User: My target is the bacterial XisI protein: MATVENYRQIVQKLLKDYSEIKASNEDVEAETIFDLAQDRYQVVHVGWSNKRRIYGCVLHLDIKDAKIWIQHDGTEGGIANELVEHGIPKHDIVLAFQSPFKRQFSGFAID

My starting nanobody is: QVQLVETGGGLVQPGGSLRLSCTASGFTFSDYNMNWVRQAPGKGLEWLSRITFLLNITKYADSVKGRFTISRDNAKNTLYLQMNSLQPDDTAVYFCARSPIFSGYNVGLFDSWGQGTQVTVSS

In silico complex, binder last:
Amino acid sequence: MATVENYRQIVQKLLKDYSEIKASNEDVEAETIFDLAQDRYQVVHVGWSNKRRIYGCVLHLDIKDAKIWIQHDGTEGGIANELVEHGIPKHDIVLAFQSPFKRQFSGFAID
Amino acid sequence: QVQLVETGGGLVQPGGSLRLSCTASGFTFSDYNMNWVRQAPGKGLEWLSRITFLLNITKYADSVKGRFTISRDNAKNTLYLQMNSLQPDDTAVYFCARSPIFSGYNVGLFDSWGQGTQVTVSS
């Protein structure tokens, strides 16, 4: 219970910080979309680059079964490592964007 | 309006100890990662240590590991650096610095700094 609340705080702050750094791009916004009731957390790019519409998920993390499931990670450095740097153990992080087979070799949780 | 004020610097003999404090105002101190950075005379900035928000995970530069200890007291909005076994090459201006939680692995992204406190290690 306290552990999951810590995970919520870390996930929300990481995604909020990401969105504020990317908000300096005048033509593309990074919007946070948080469903606190279901523990679903996203950052979405929304905007225009020259003549091209930009719309897509950059980060999607779920908290499920007291673990953080990374459904999508479009960051260069990897959000999993940010989570570890803030005290979340690897066995509570699932690289859900990888197949269960590949997860066996990641050093993170399989499920 | 963010304000960081370092205190506790001074003159100390080699092998001595000092404890630096950094008092924060103008922001929610407990929501940020906090850092110590120093600048020796005529040299660039050197990152020394970080303590994370919430879980207080600490990290140290090799040059100070085992001698310096970072800590924070969120109730007092204060960051600390306990410095032991000081040597002349620790002589520098010491700054506290605030950083965002998301780093993107780009170290040295500090968005606010104090004015610094002088530490001089000399016989």

Where do they meet?

Advisor: On a mostly helical patch of the target. The binder's CDR2 covers target N6, Q9, I10, K13, H86 and G87 and pairs with E85, while CDR3 reaches L14, D17, Y18, I79 and E82. Numbering is sequential along each chain, with no antibody scheme. All structures and binding effects here are computed rather than measured.

User: Should I expect T to V at position 52 to boost binding?

Advisor: No, expect a steep decline. Binder T52 in CDR2 rests against target H86, and with valine the model finds no reliable way to dock. The two side chains are similar in size, which suggests the hydroxyl matters, though the contacts don't show why.

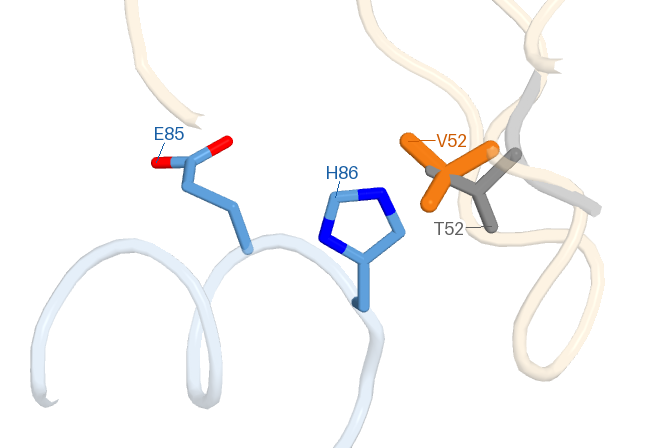
T to V at position 52, overlaid on the earlier pose near target E85 and H86, with the old side chain gray, the new one orange and target residues blue. These views use one predicted model apiece and draw its polar contacts as dashes; the description keeps to bonds found in a majority of the models.

User: True or false: the variant with R to N at position 50 binds less tightly than the working design.

Advisor: True, it is predicted to bind far less tightly. Binder R50 in CDR2 forms a salt bridge with target E85. Asparagine is shorter and uncharged, so it cannot replace that pairing, and the variant has no dependable pose.

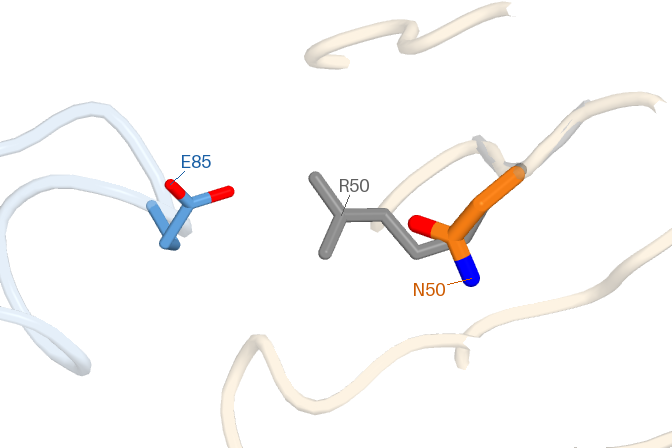
R to N at position 50, overlaid on the earlier pose beside target E85.

User: What's the binding verdict on N to D at position 33 with L to T at position 55?

Advisor: Unfavorable: much weaker predicted binding, with no convincing placement. Binder N33 in CDR1 hydrogen-bonds to target H86, and L55 in CDR2 lies against target N6, I10 and G87. One mutation adds negative charge and the other removes hydrophobic surface, so either could be responsible.

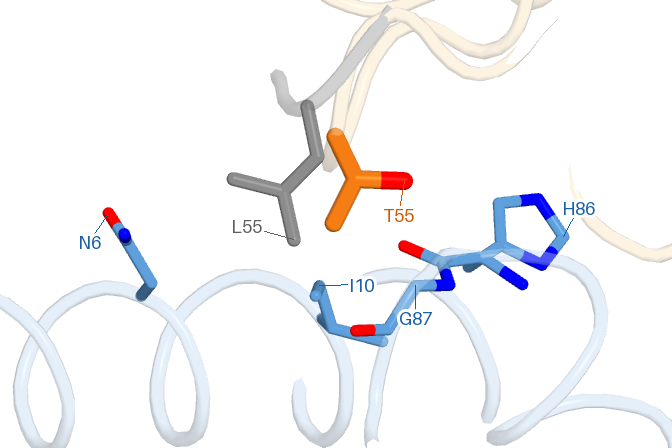
L to T at position 55, overlaid on the earlier pose near target N6, I10, H86 and G87.

User: Would I to L at position 101 strengthen the binder's grip?

Advisor: No, it weakens the modelled grip. Binder I101 in CDR3 nestles among target K13, L14 and H86 and makes a backbone hydrogen bond to D17. Leucine only leans on D17. Since the two are isomers, the branching pattern probably decides the fit.

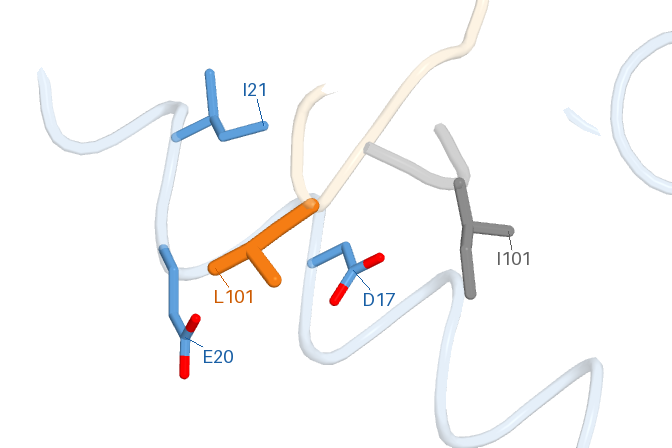
I to L at position 101 near target D17, E20 and I21, with the old binder overlaid on the new pose.

User: Should I expect Y to R at position 105 to boost binding?

Advisor: Yes, a boost is predicted. Binder Y105 in CDR3 touches target G77, whereas arginine lies along target E76 and forms a salt bridge with it. A long, positive side chain appears to suit this acidic spot. This variant becomes the working design.

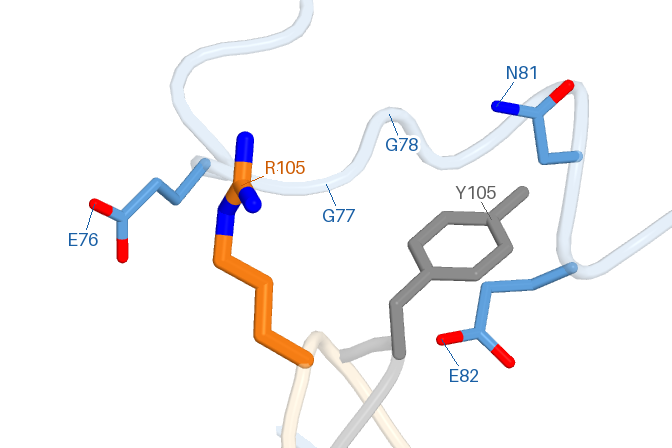
Y to R at position 105, with target E76, G77, G78, N81 and E82.

User: True or false: S to Y at position 103 gives looser binding than the working design has.

Advisor: True, computed binding is looser. Binder S103 in CDR3 hydrogen-bonds to target E82 through both backbone and side chain, while tyrosine merely grazes it. The ring probably carries the hydroxyl too far out to keep that arrangement.

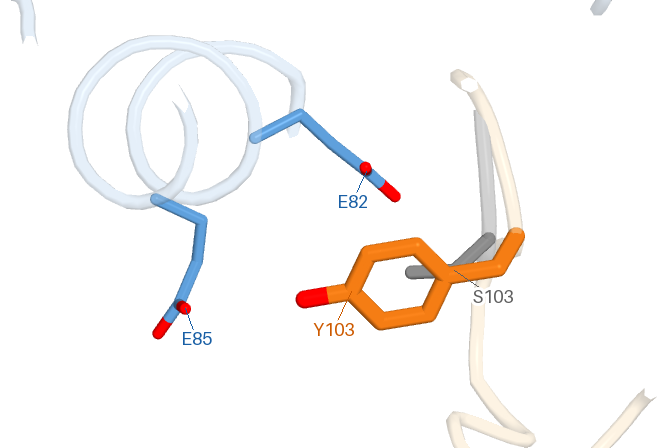
S to Y at position 103, with target E82 and E85.

User: What's the verdict on L to N at position 55 plus I to F at position 101?

Advisor: Unfavorable: binding is expected to be far weaker, and the docking is unreliable. Asparagine puts a polar group where binder L55 meets target I10, and phenylalanine may crowd the space between target K13, L14 and H86. Their effects can't be separated.

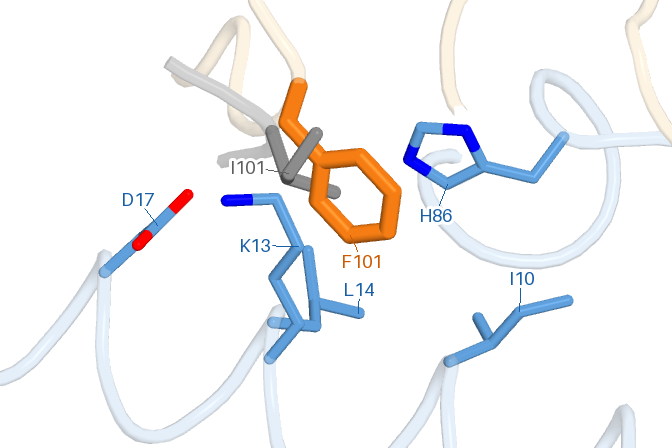
I to F at position 101, with target I10, K13, L14, D17 and H86.

User: Would F to W at position 53 with I to Y at position 101 strengthen the grip?

Advisor: No, the predicted grip weakens greatly, leaving no trustworthy pose. Binder F53 in CDR2 sits against target I10, K13 and H86, sharing the latter two with binder I101. Enlarging both side chains may overfill this area, though either mutation alone could be the cause.

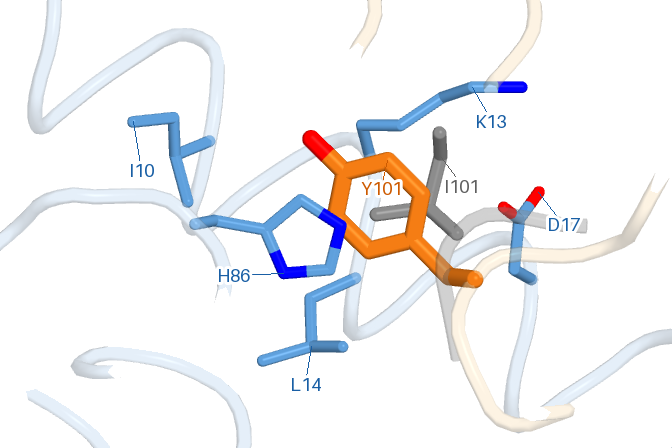
I to Y at position 101, with target I10, K13, L14, D17 and H86.

User: Should I expect a boost from L to I at position 54 with I to T at position 57?

Advisor: No, expect a large decline. In CDR2, binder position 54 keeps target N6 and Q9 but loses I10, and position 57 keeps G87 but loses H86. Binder I101 also stops packing against target H86, and its backbone hydrogen bond moves from D17 to H86, while binder L55 picks up target I88. The interface seems to shift, with neither mutation singled out.

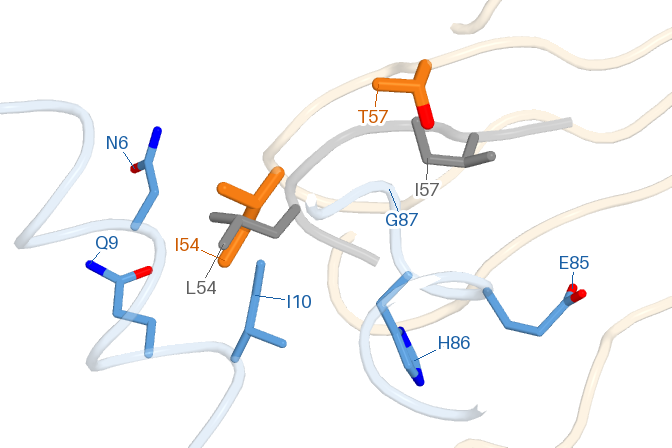
L to I at position 54 and I to T at position 57, with target N6, Q9, I10, E85, H86 and G87.

User: True or false: the variant with K to D at position 59 binds less tightly than the working design.

Advisor: True, and by a wide predicted margin. In the working design, binder K59 in CDR2 forms a salt bridge with target E85. Aspartate makes no lasting contact and is probably repelled. Elsewhere, binder I57 loses target H86, binder F102 loses target T75, and binder I101 loses its hydrogen bond to target D17.

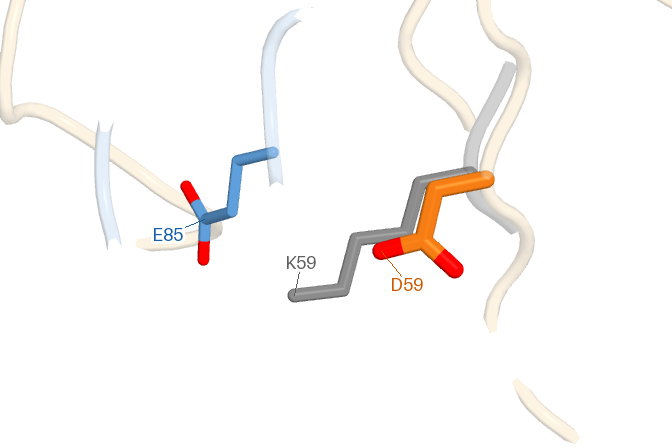
K to D at position 59, with target E85.

User: What's the verdict on D to Q at position 31 with F to S at position 53?

Advisor: Unfavorable: far weaker computed binding, with no settled placement. Binder D31 in CDR1 only brushes target K13, whereas binder F53 covers target I10, K13 and H86. Losing the ring is the likelier cause, but the pair doesn't establish that.

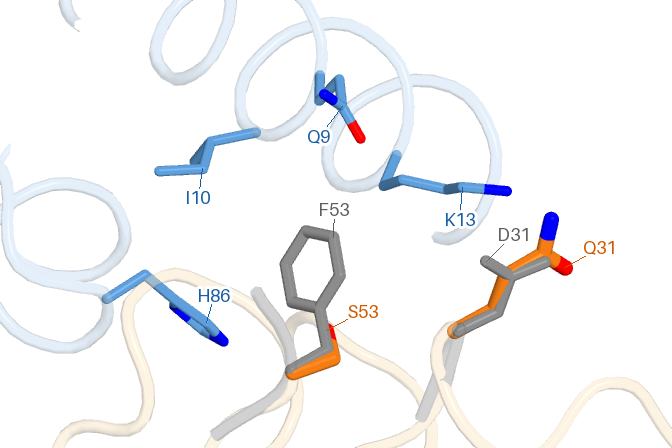
F to S at position 53 and D to Q at position 31, overlaid on the earlier pose near target Q9, I10, K13 and H86.

User: Would F to L at position 102 strengthen the grip?

Advisor: No, the modelled grip is much weaker. Binder F102 in CDR3 spans target L14, D17, Y18, T75, I79 and E82, and the leucine variant can't be placed with confidence. Hydrophobicity alone seems insufficient here without the broad, flat ring.

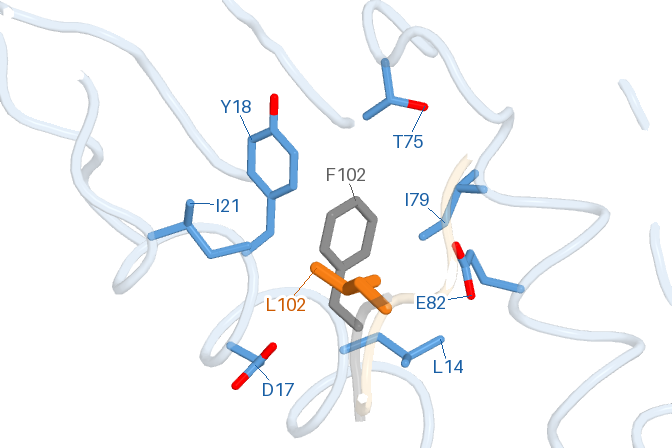
F to L at position 102, with target L14, D17, Y18, I21, T75, I79 and E82.

User: Should I expect I to F at position 101 together with F to L at position 102 to boost binding?

Advisor: No, expect a sharp drop, with no credible pose. Moving the ring one position earlier alters both binder residues that meet target L14 and D17. Leucine at 102 is already very costly alone, and phenylalanine at 101 does not rescue it.

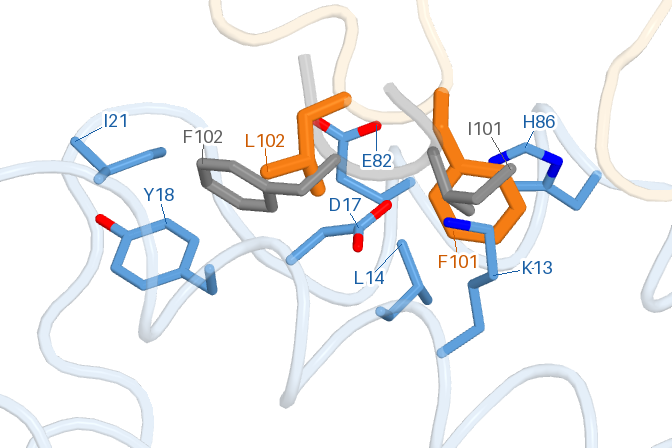
I to F at position 101 and F to L at position 102, with target K13, L14, D17, Y18, I21, E82 and H86.

User: True or false: L to H at position 55 loosens binding relative to the working design.

Advisor: True, predicted binding is far looser, and the docking becomes uncertain. Binder L55 fits against target N6, I10 and G87. Histidine's rigid, more polar ring is probably a poor partner for the hydrophobic I10.

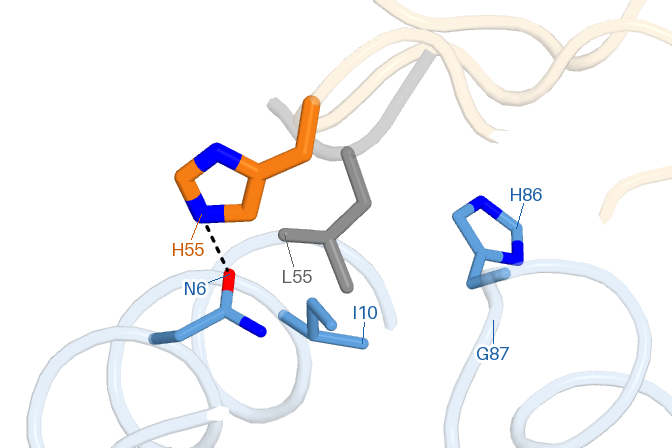
L to H at position 55, with target N6, I10, H86 and G87.

User: What's the verdict on L to N at position 55 with R to Y at position 105?

Advisor: Unfavorable: much weaker expected binding, without a reliable pose. Restoring tyrosine gives up the salt bridge to target E76, and asparagine replaces the leucine beside target I10. The result fits the other polar replacements at binder position 55, though each mutation's share is unclear.

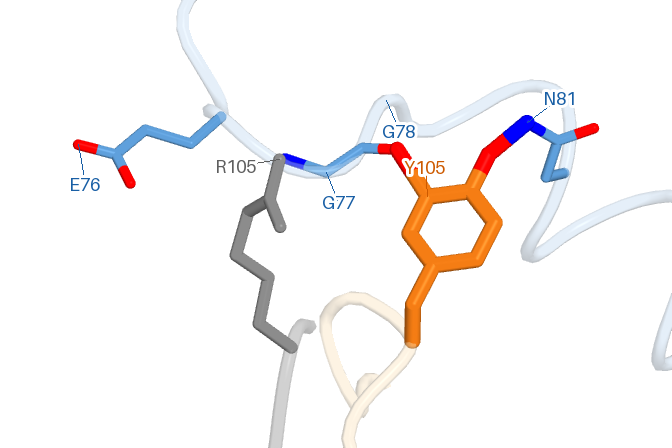
R to Y at position 105, with target E76, G77, G78 and N81.

User: Would F to I at position 53 strengthen the grip?

Advisor: No, it greatly weakens the computed grip. Isoleucine keeps target K13 and H86 but no longer reaches I10. The binder also loses I57's contact with target H86, K59's salt bridge to target E85 and I101's hydrogen bond to target D17. The phenyl ring may therefore help seat the wider interface.

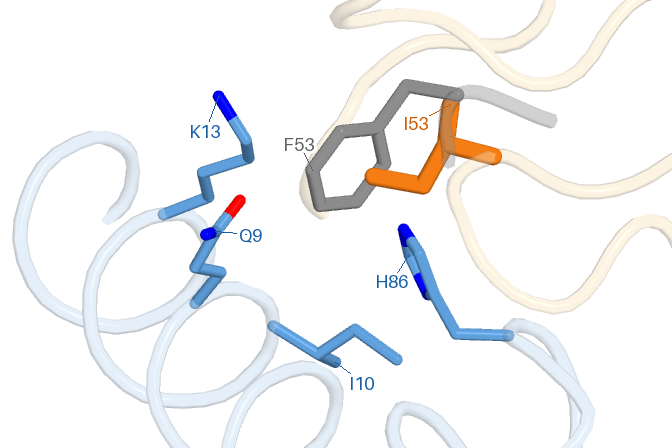
F to I at position 53, with target Q9, I10, K13 and H86.

User: Should I expect a boost from I to V at position 57 with G to A at position 104?

Advisor: Yes, the prediction is a boost, and this becomes the working design. Binder V57 keeps target H86 but lets go of G87. In CDR3, G104 has a backbone hydrogen bond to target E82, whereas alanine makes no steady contact. Binder S103 and I101 also lose their hydrogen bonds to target E82 and D17, respectively, while binder D31 gains a backbone hydrogen bond to target K13. These changes are mostly losses, so they don't explain the gain, and neither mutation can be credited alone.

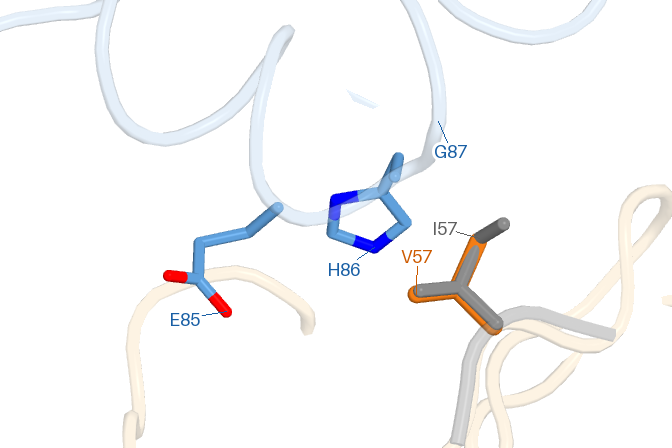
I to V at position 57, with target E85, H86 and G87.

User: Which design comes out best overall?

Advisor: The one carrying Y to R at position 105, I to V at position 57 and G to A at position 104. It is predicted to bind better than the start, with moderate confidence in its interface.

Its sequence is: QVQLVETGGGLVQPGGSLRLSCTASGFTFSDYNMNWVRQAPGKGLEWLSRITFLLNVTKYADSVKGRFTISRDNAKNTLYLQMNSLQPDDTAVYFCARSPIFSARNVGLFDSWGQGTQVTVSS

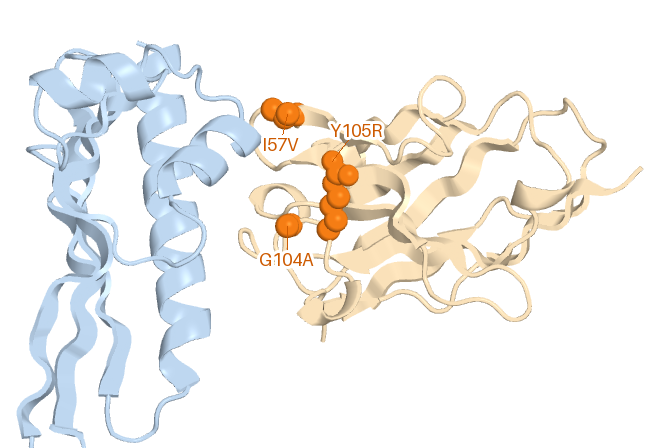
The final complex, with the target pale blue, the binder pale orange and side chains that differ from the start as orange spheres.

User: What does this target want from a binder?

Advisor: The predictions favor a closely fitted hydrophobic center: phenylalanine at binder position 53 against target I10, K13 and H86, isoleucine at 101 by target L14, phenylalanine at 102 against target Y18 and I79, and leucine at 55 by target I10. Around it they favor positive charges, with binder R50 and K59 facing target E85 and binder R105 facing target E76, along with threonine at 52 beside target H86. Support for binder N33, L54, V57 and A104 is less direct, since it comes from paired mutations.

The predictions argue against removing or reversing those charges, trading either phenyl ring for an aliphatic side chain, making position 55 polar or putting tyrosine at 103. Even swaps that look conservative, such as valine at 52 or leucine at 101, are expected to cost binding.